Biochemist: The target is an NTF2 fold immunity protein from Pseudomonas.

Target sequence: MIKELDKNDPESTLLAFMSSMKDWEGEFFEVWKDNLSKGINGRGIYTDHINGLENILERFSVRGKLNWGRLIDLGCTKPVTYDPDIDSISVISQDEKKAILEVKSGYEYNNDSRFNMAKKYGSWKIVKIEILAYDGKWKRSAL

Starting binder: NEEEKEILKIFKEYFKIYKKLMKALKKGEKLSKEERQLLIDLSIALHYLRKILQQYGHDFFDDGFFFFSFF

Predicted complex (target, then binder):
């Protein structure tokens, strides 16, 4: 569920987050699709998935209405939002306490994103994510 | 942008149908096999369209489009 870090640095943290979200999103999509095909739906049947997503967000990010917005809609898609196997990570800037990392999606219609990260109490956390719009401007998004 | 307007129109149309079917399911109505498959297809399409609209700069924080809800 939550992936272990190789190193305590922003890139390793982001990779662990992306891998954890890929696993969560992939599993939830299949369970949701299977249940809906049987006419079964309702937030209450997904308590374990909600808790799992909350644990990922708490481990890797700063709590915020927008950062944690996926807990509201439990959004999942194909292709997955983050795929560390095909997405490219670039370090835009980094110092001892802050980092900006850019992720270029390997999927044609997925958003490119920019992660603002900060070191909080000895651990790197995602402070906010932005996605690249067609006009070239970065727009805040949920994780 | 004309492409953006067309995509937004399709998104709103699909979302209306999706919400109607989900409301019926929540009331305990039995959906047909075709209606259940339609819900799955619409959900996939709506998430895809949302990703495209975000690239056109749409802010999905308005109540009607805020984080497409499966529930």

Structural biologist: All structures and effects on binding here are computed predictions, not measurements.

Biochemist: The first step is R36->A/Q55->S, in the binder's second helix. R36 hydrogen-bonds to the backbone of target S37, and Q55 packs against and hydrogen-bonds to target Y134. Is it worth making?

Structural biologist: Probably not; binding is predicted to fall sharply. No reliable bound structure emerges. Both shorter side chains may give up contacts, but their effects can't be separated.

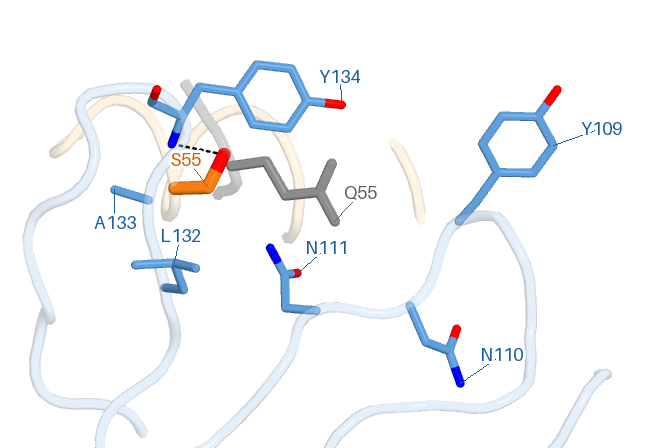
Q55->S near target N111 and Y134, with the old side chain gray, the new one orange and target residues blue. Throughout, dashed lines are the polar contacts of just the one model drawn; the text counts only contacts that most of the models share.

Biochemist: Next is Q54->W/F67->Y. Helical Q54 touches target I131, while F67, in the binder's tail loop, touches target G69, D73 and A142. Does this retain, exceed or fall short of the running best's binding?

Structural biologist: It falls far short in the prediction, and its placement is uncertain. Added bulk at either site could be responsible.

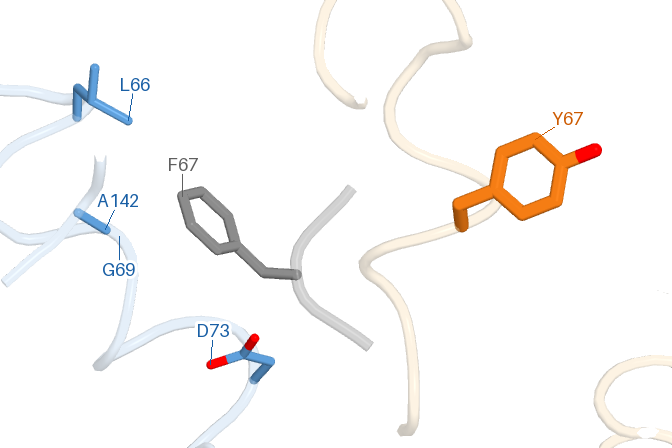
F67->Y overlaid on the earlier pose, near target G69, D73 and A142.

Biochemist: Tail residue F66 only grazes target I72. Is F66->V likely to harm binding?

Structural biologist: Yes, harm is predicted. Valine packs against target I72, but binder Q54 loses target I131 and binder F67 loses target D73. Such losses may outweigh the new contacts.

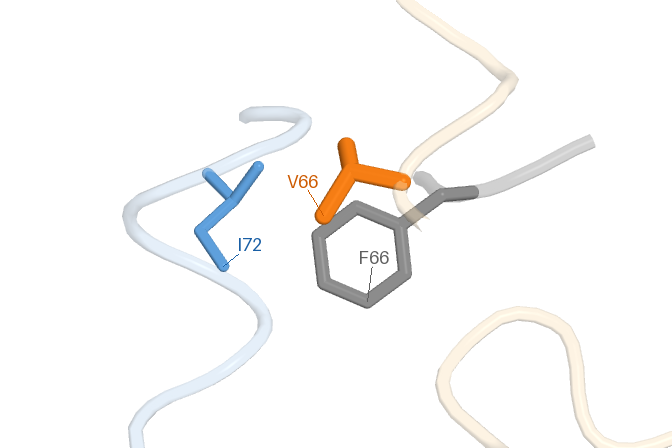
F66->V beside target I72, with the old binder overlaid on the new pose.

Biochemist: Does R36->H/F61->Y raise, lower or preserve binding? R36 bonds to target S37, and F61, in the tail, rests on target L66.

Structural biologist: It lowers predicted binding greatly, leaving no trustworthy pose. Histidine's shorter reach or tyrosine's added hydroxyl might be the cause.

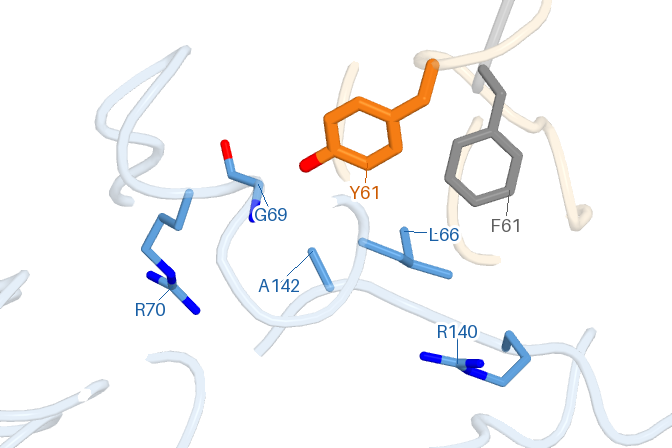
F61->Y near target L66, G69 and R70.

Biochemist: Tail residue F68 makes only glancing contact with target D73. Is F68->H worthwhile?

Structural biologist: Probably not; binding is expected to weaken. The variant can't be placed reliably, and that faint original contact doesn't explain the loss.

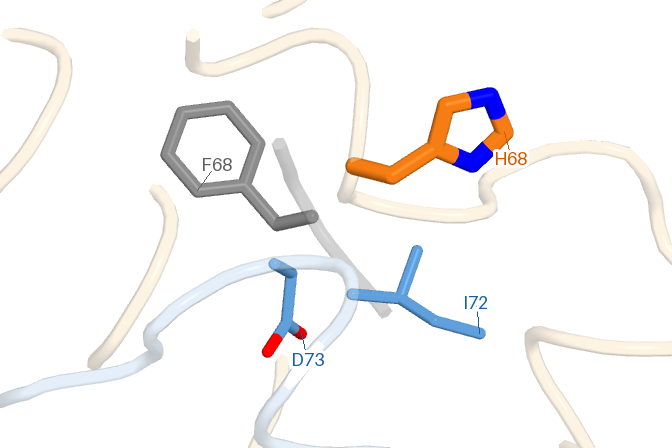
F68->H overlaid on the earlier pose, near target I72 and D73.

Biochemist: Take G57->E/F71->V. G57, just past the second helix, brushes target A133 and K139. Terminal F71 sits against target N41, G42, R43, Y46 and L74. How does this compare with the running best?

Structural biologist: Its predicted binding falls far short. With no dependable structure, I can't assign the loss to either edit.

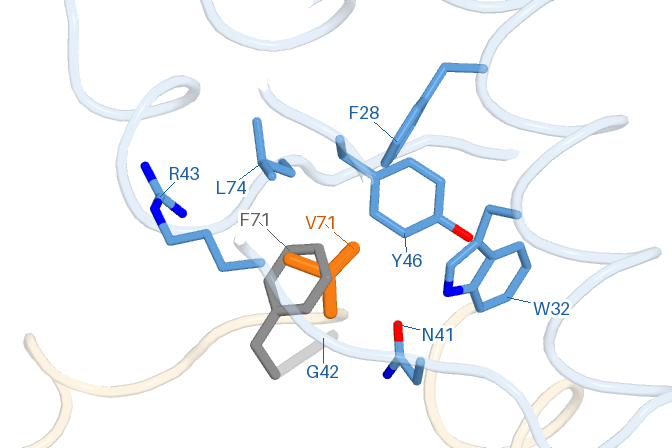
F71->V near target G42, R43, Y46 and L74.

Biochemist: I40, in the second helix, lies against target K33, L36 and S37. Would I40->T hurt?

Structural biologist: Yes, a large loss is predicted. The pose becomes uncertain, but a smaller, more polar side chain probably covers this stretch of target helix poorly.

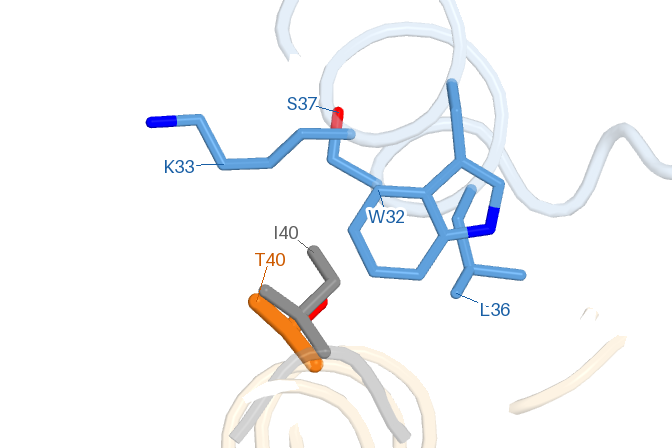
I40->T overlaid on the earlier pose, near target K33, L36 and S37.

Biochemist: What does R36->W do to binding, replacing the arginine that bonds to the backbone of target S37?

Structural biologist: It lowers it steeply, by prediction, with no convincing pose. A rigid ring probably can't reproduce arginine's flexible reach to that backbone.

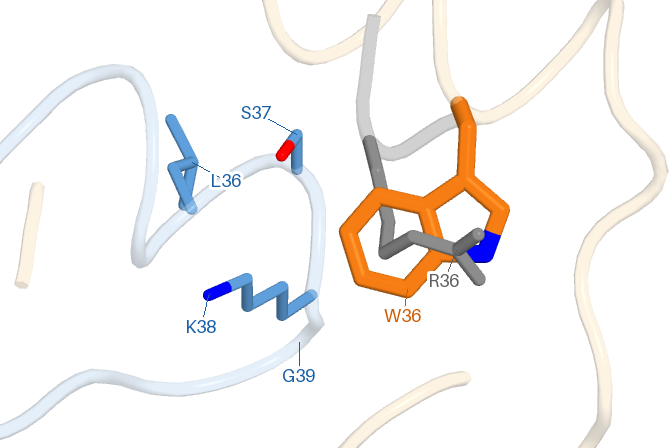
R36->W near target L36, S37, K38 and G39.

Biochemist: Is R36->E worth trying at that same contact with target S37?

Structural biologist: Probably not; predicted binding falls, though less than with tryptophan. Placement is again unreliable. Glutamate cannot donate arginine's hydrogen bond, which may matter here.

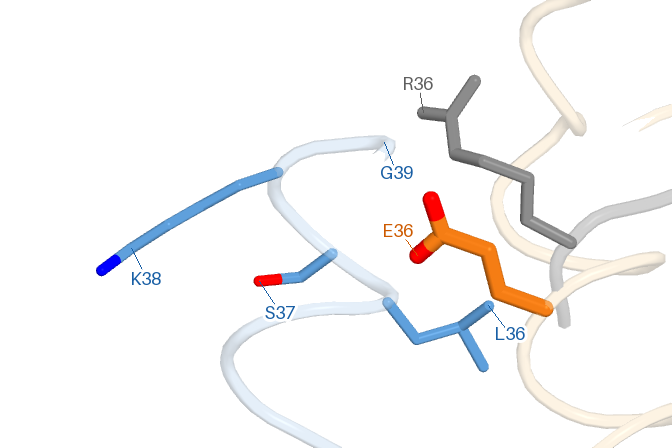
R36->E near target L36, S37, K38 and G39.

Biochemist: L39, in the second helix, touches target L36. Does L39->I match, exceed or fall short of the running best, still the starting binder?

Structural biologist: It exceeds it in predicted binding and is carried forward. Isoleucine touches target W32 as well as L36, so its branching may fit this hydrophobic patch better. The gain comes despite binder R50 losing its salt bridge to target D73.

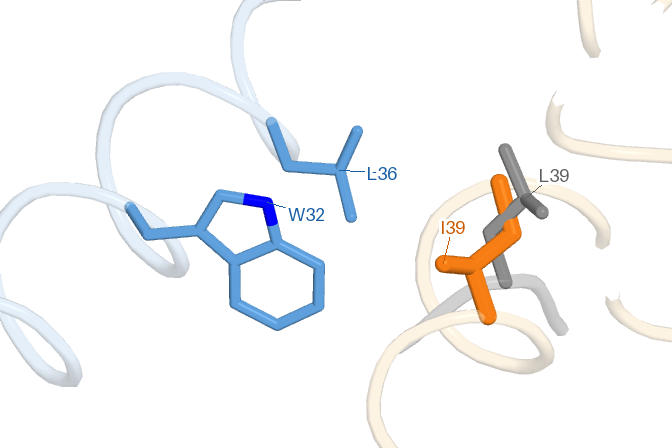
L39->I beside target W32 and L36.

Biochemist: In the tail, F61 now touches target L66 and S141, and F66 touches target L66, G69 and A142. Is F61->R/F66->S likely to be harmful?

Structural biologist: Yes, the predicted harm is large. Arginine retains target L66 and serine bonds to the backbone of target D73, but binder F67 loses its own bond to that residue. Replacing two aromatic rings with polar groups probably sacrifices hydrophobic packing.

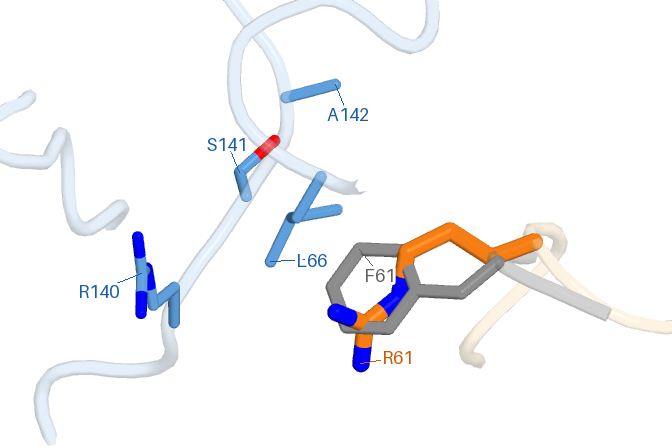
F61->R near target L66, R140, S141 and A142.

Biochemist: Y56 ends the second helix, against target Y134. Does Y56->F raise, lower or preserve binding?

Structural biologist: It lowers predicted binding. Phenylalanine still meets target Y134, so the contacts don't explain why the hydroxyl seems useful.

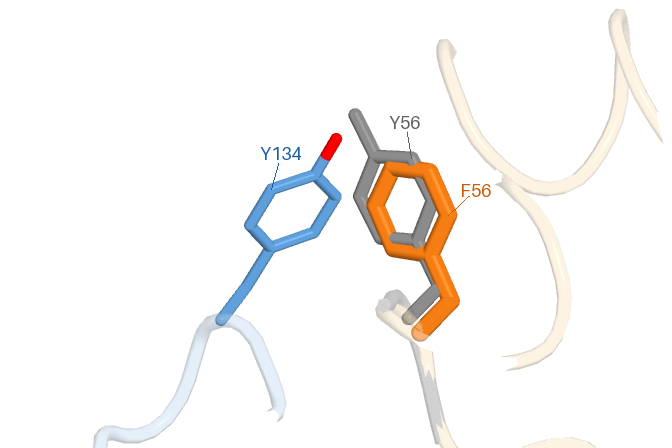
Y56->F beside target Y134.

Biochemist: Is F71->V worth making alone? F71 currently contacts target G42, R43, Y46 and L74.

Structural biologist: Probably, yes. A gain is predicted, and the edit is kept. Valine holds the same partners, while binder F70 gains a backbone hydrogen bond with target D73. A smaller terminal residue may let the tail settle better. That casts suspicion on G57->E in the earlier pair, though the binder has changed since.

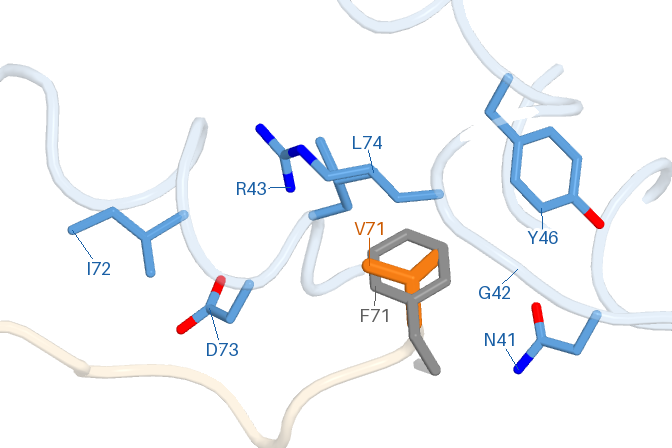
F71->V near target G42, R43, Y46, D73 and L74.

Biochemist: Helical Q54 leans on target I131. Does Q54->E retain the running best's binding?

Structural biologist: No, it is predicted to fall far short. Glutamate only skims target N111, I131 and A133, and binder H47 and K51 lose hydrogen bonds. A negative charge may be poorly tolerated here.

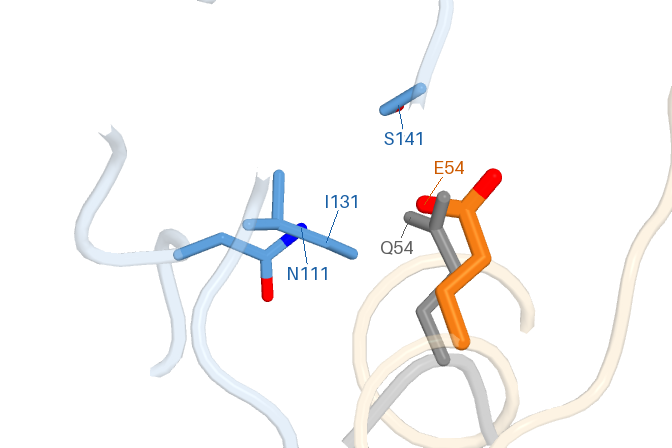
Q54->E near target N111, I131 and S141.

Biochemist: Consider Q55->R/F67->G. Q55 bonds to target Y134. F67 now touches target R70 and G75, and its backbone bonds to target D73. Is the pair likely to do harm?

Structural biologist: No, a benefit is predicted, and both edits carry forward. Arginine keeps target Y134 and adds hydrogen bonds to target N111 and the backbone of target Y109. Glycine gives up the ring's packing but keeps the backbone bond. Longer reach, a more flexible tail or both could explain it.

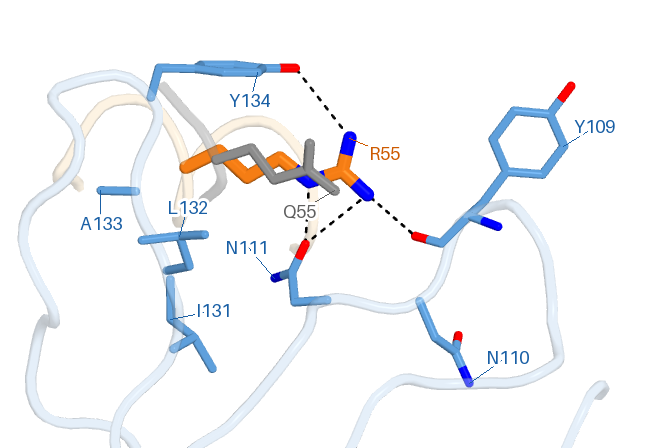
Q55->R near target Y109, N111 and Y134.

Biochemist: Which way does Y56->W/S69->Q move binding? Y56 rests on target Y134, and tail residue S69 hardly reaches target D73.

Structural biologist: Predicted binding is roughly preserved, so the running best stays. Tryptophan keeps target Y134 and glutamine engages target W32, N41 and C76, but binder F65 loses contacts. These changes may cancel.

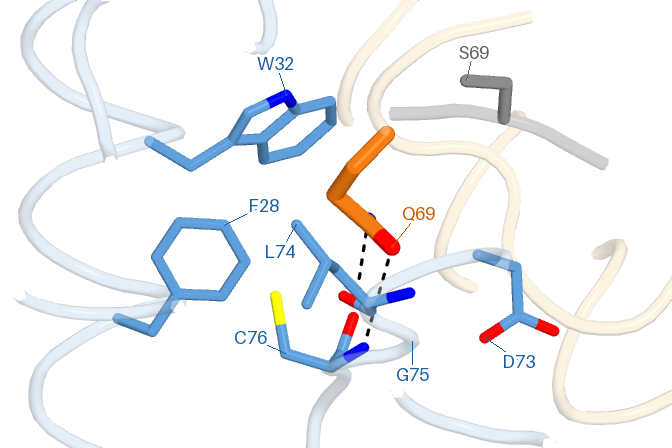
S69->Q near target W32, D73 and C76, with the old binder overlaid on the new pose.

Biochemist: Tail residue F65 touches target R70, A142 and L143, and its backbone bonds to target D73. Is F65->Y worth it?

Structural biologist: Not for binding; little change is expected, and it isn't kept. Tyrosine has no consistent target contact, so the contacts don't explain the tie.

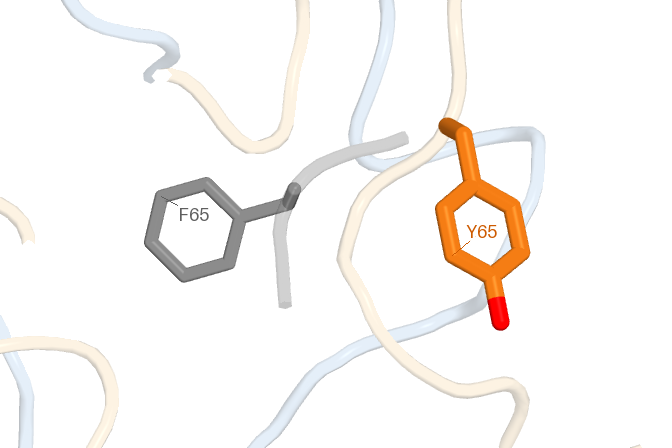
F65->Y with the old binder overlaid on the new pose and no target residue close enough to draw.

Biochemist: Now F68->I/F70->M, in the tail. F68 grazes target D73. F70 packs against target W32, L74, G75 and C76, and its backbone bonds to target W32, N41 and D73. Does this retain, exceed or fall short of the running best's binding?

Structural biologist: It exceeds it in the prediction, and both edits stay. Isoleucine remains peripheral, while methionine keeps those backbone bonds and touches target F28, W32, L74 and C76. Binder R55 also gains bonds to the backbone of target E108 and N110. Flexible methionine may suit the hydrophobic pocket, but neither edit is tested alone.

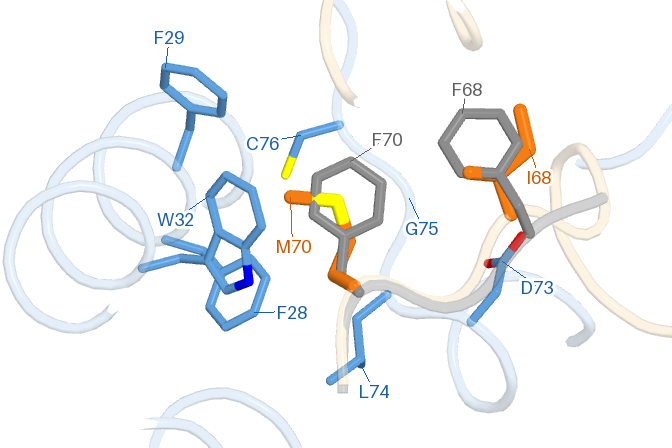
F68->I/F70->M near target F28, W32, D73, L74 and C76.

Biochemist: Which design is best overall?

Structural biologist: The one carrying L39->I/Q55->R/F67->G/F68->I/F70->M/V71 from the F71->V edit. It has a confidently modelled interface and far better predicted binding than the start.

Final binder: NEEEKEILKIFKEYFKIYKKLMKALKKGEKLSKEERQLIIDLSIALHYLRKILQRYGHDFFDDGFFGISMV

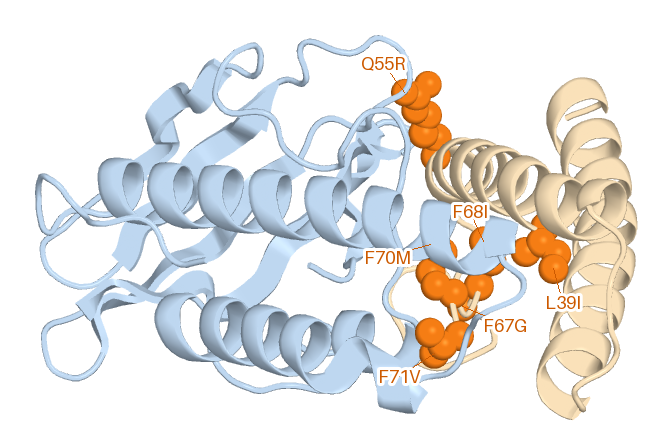
The final complex, with the target pale blue, the binder pale orange and side chains that differ from the start as orange spheres.

Biochemist: What does this target want from a binder?

Structural biologist: Along the binder's second helix, the predictions favor isoleucines at 39 and 40 against target W32 and L36, with arginine at 36 reaching the backbone of target S37. Further along, they favor neutral glutamine at 54 by target I131 and tyrosine at 56 against target Y134. Arginine at 55 offers long hydrogen-bonding reach into the target's E108 to N111 loop, though its gain comes paired with glycine at 67.

In the binder's tail, they favor backbone hydrogen bonds to target D73 and hydrophobic residues at the end: valine at 71, and methionine at 70 together with isoleucine at 68. They disfavor replacing binder R36, threonine at 40, glutamate at 54, phenylalanine at 56, valine at 66, histidine at 68, and making 61 and 66 polar together.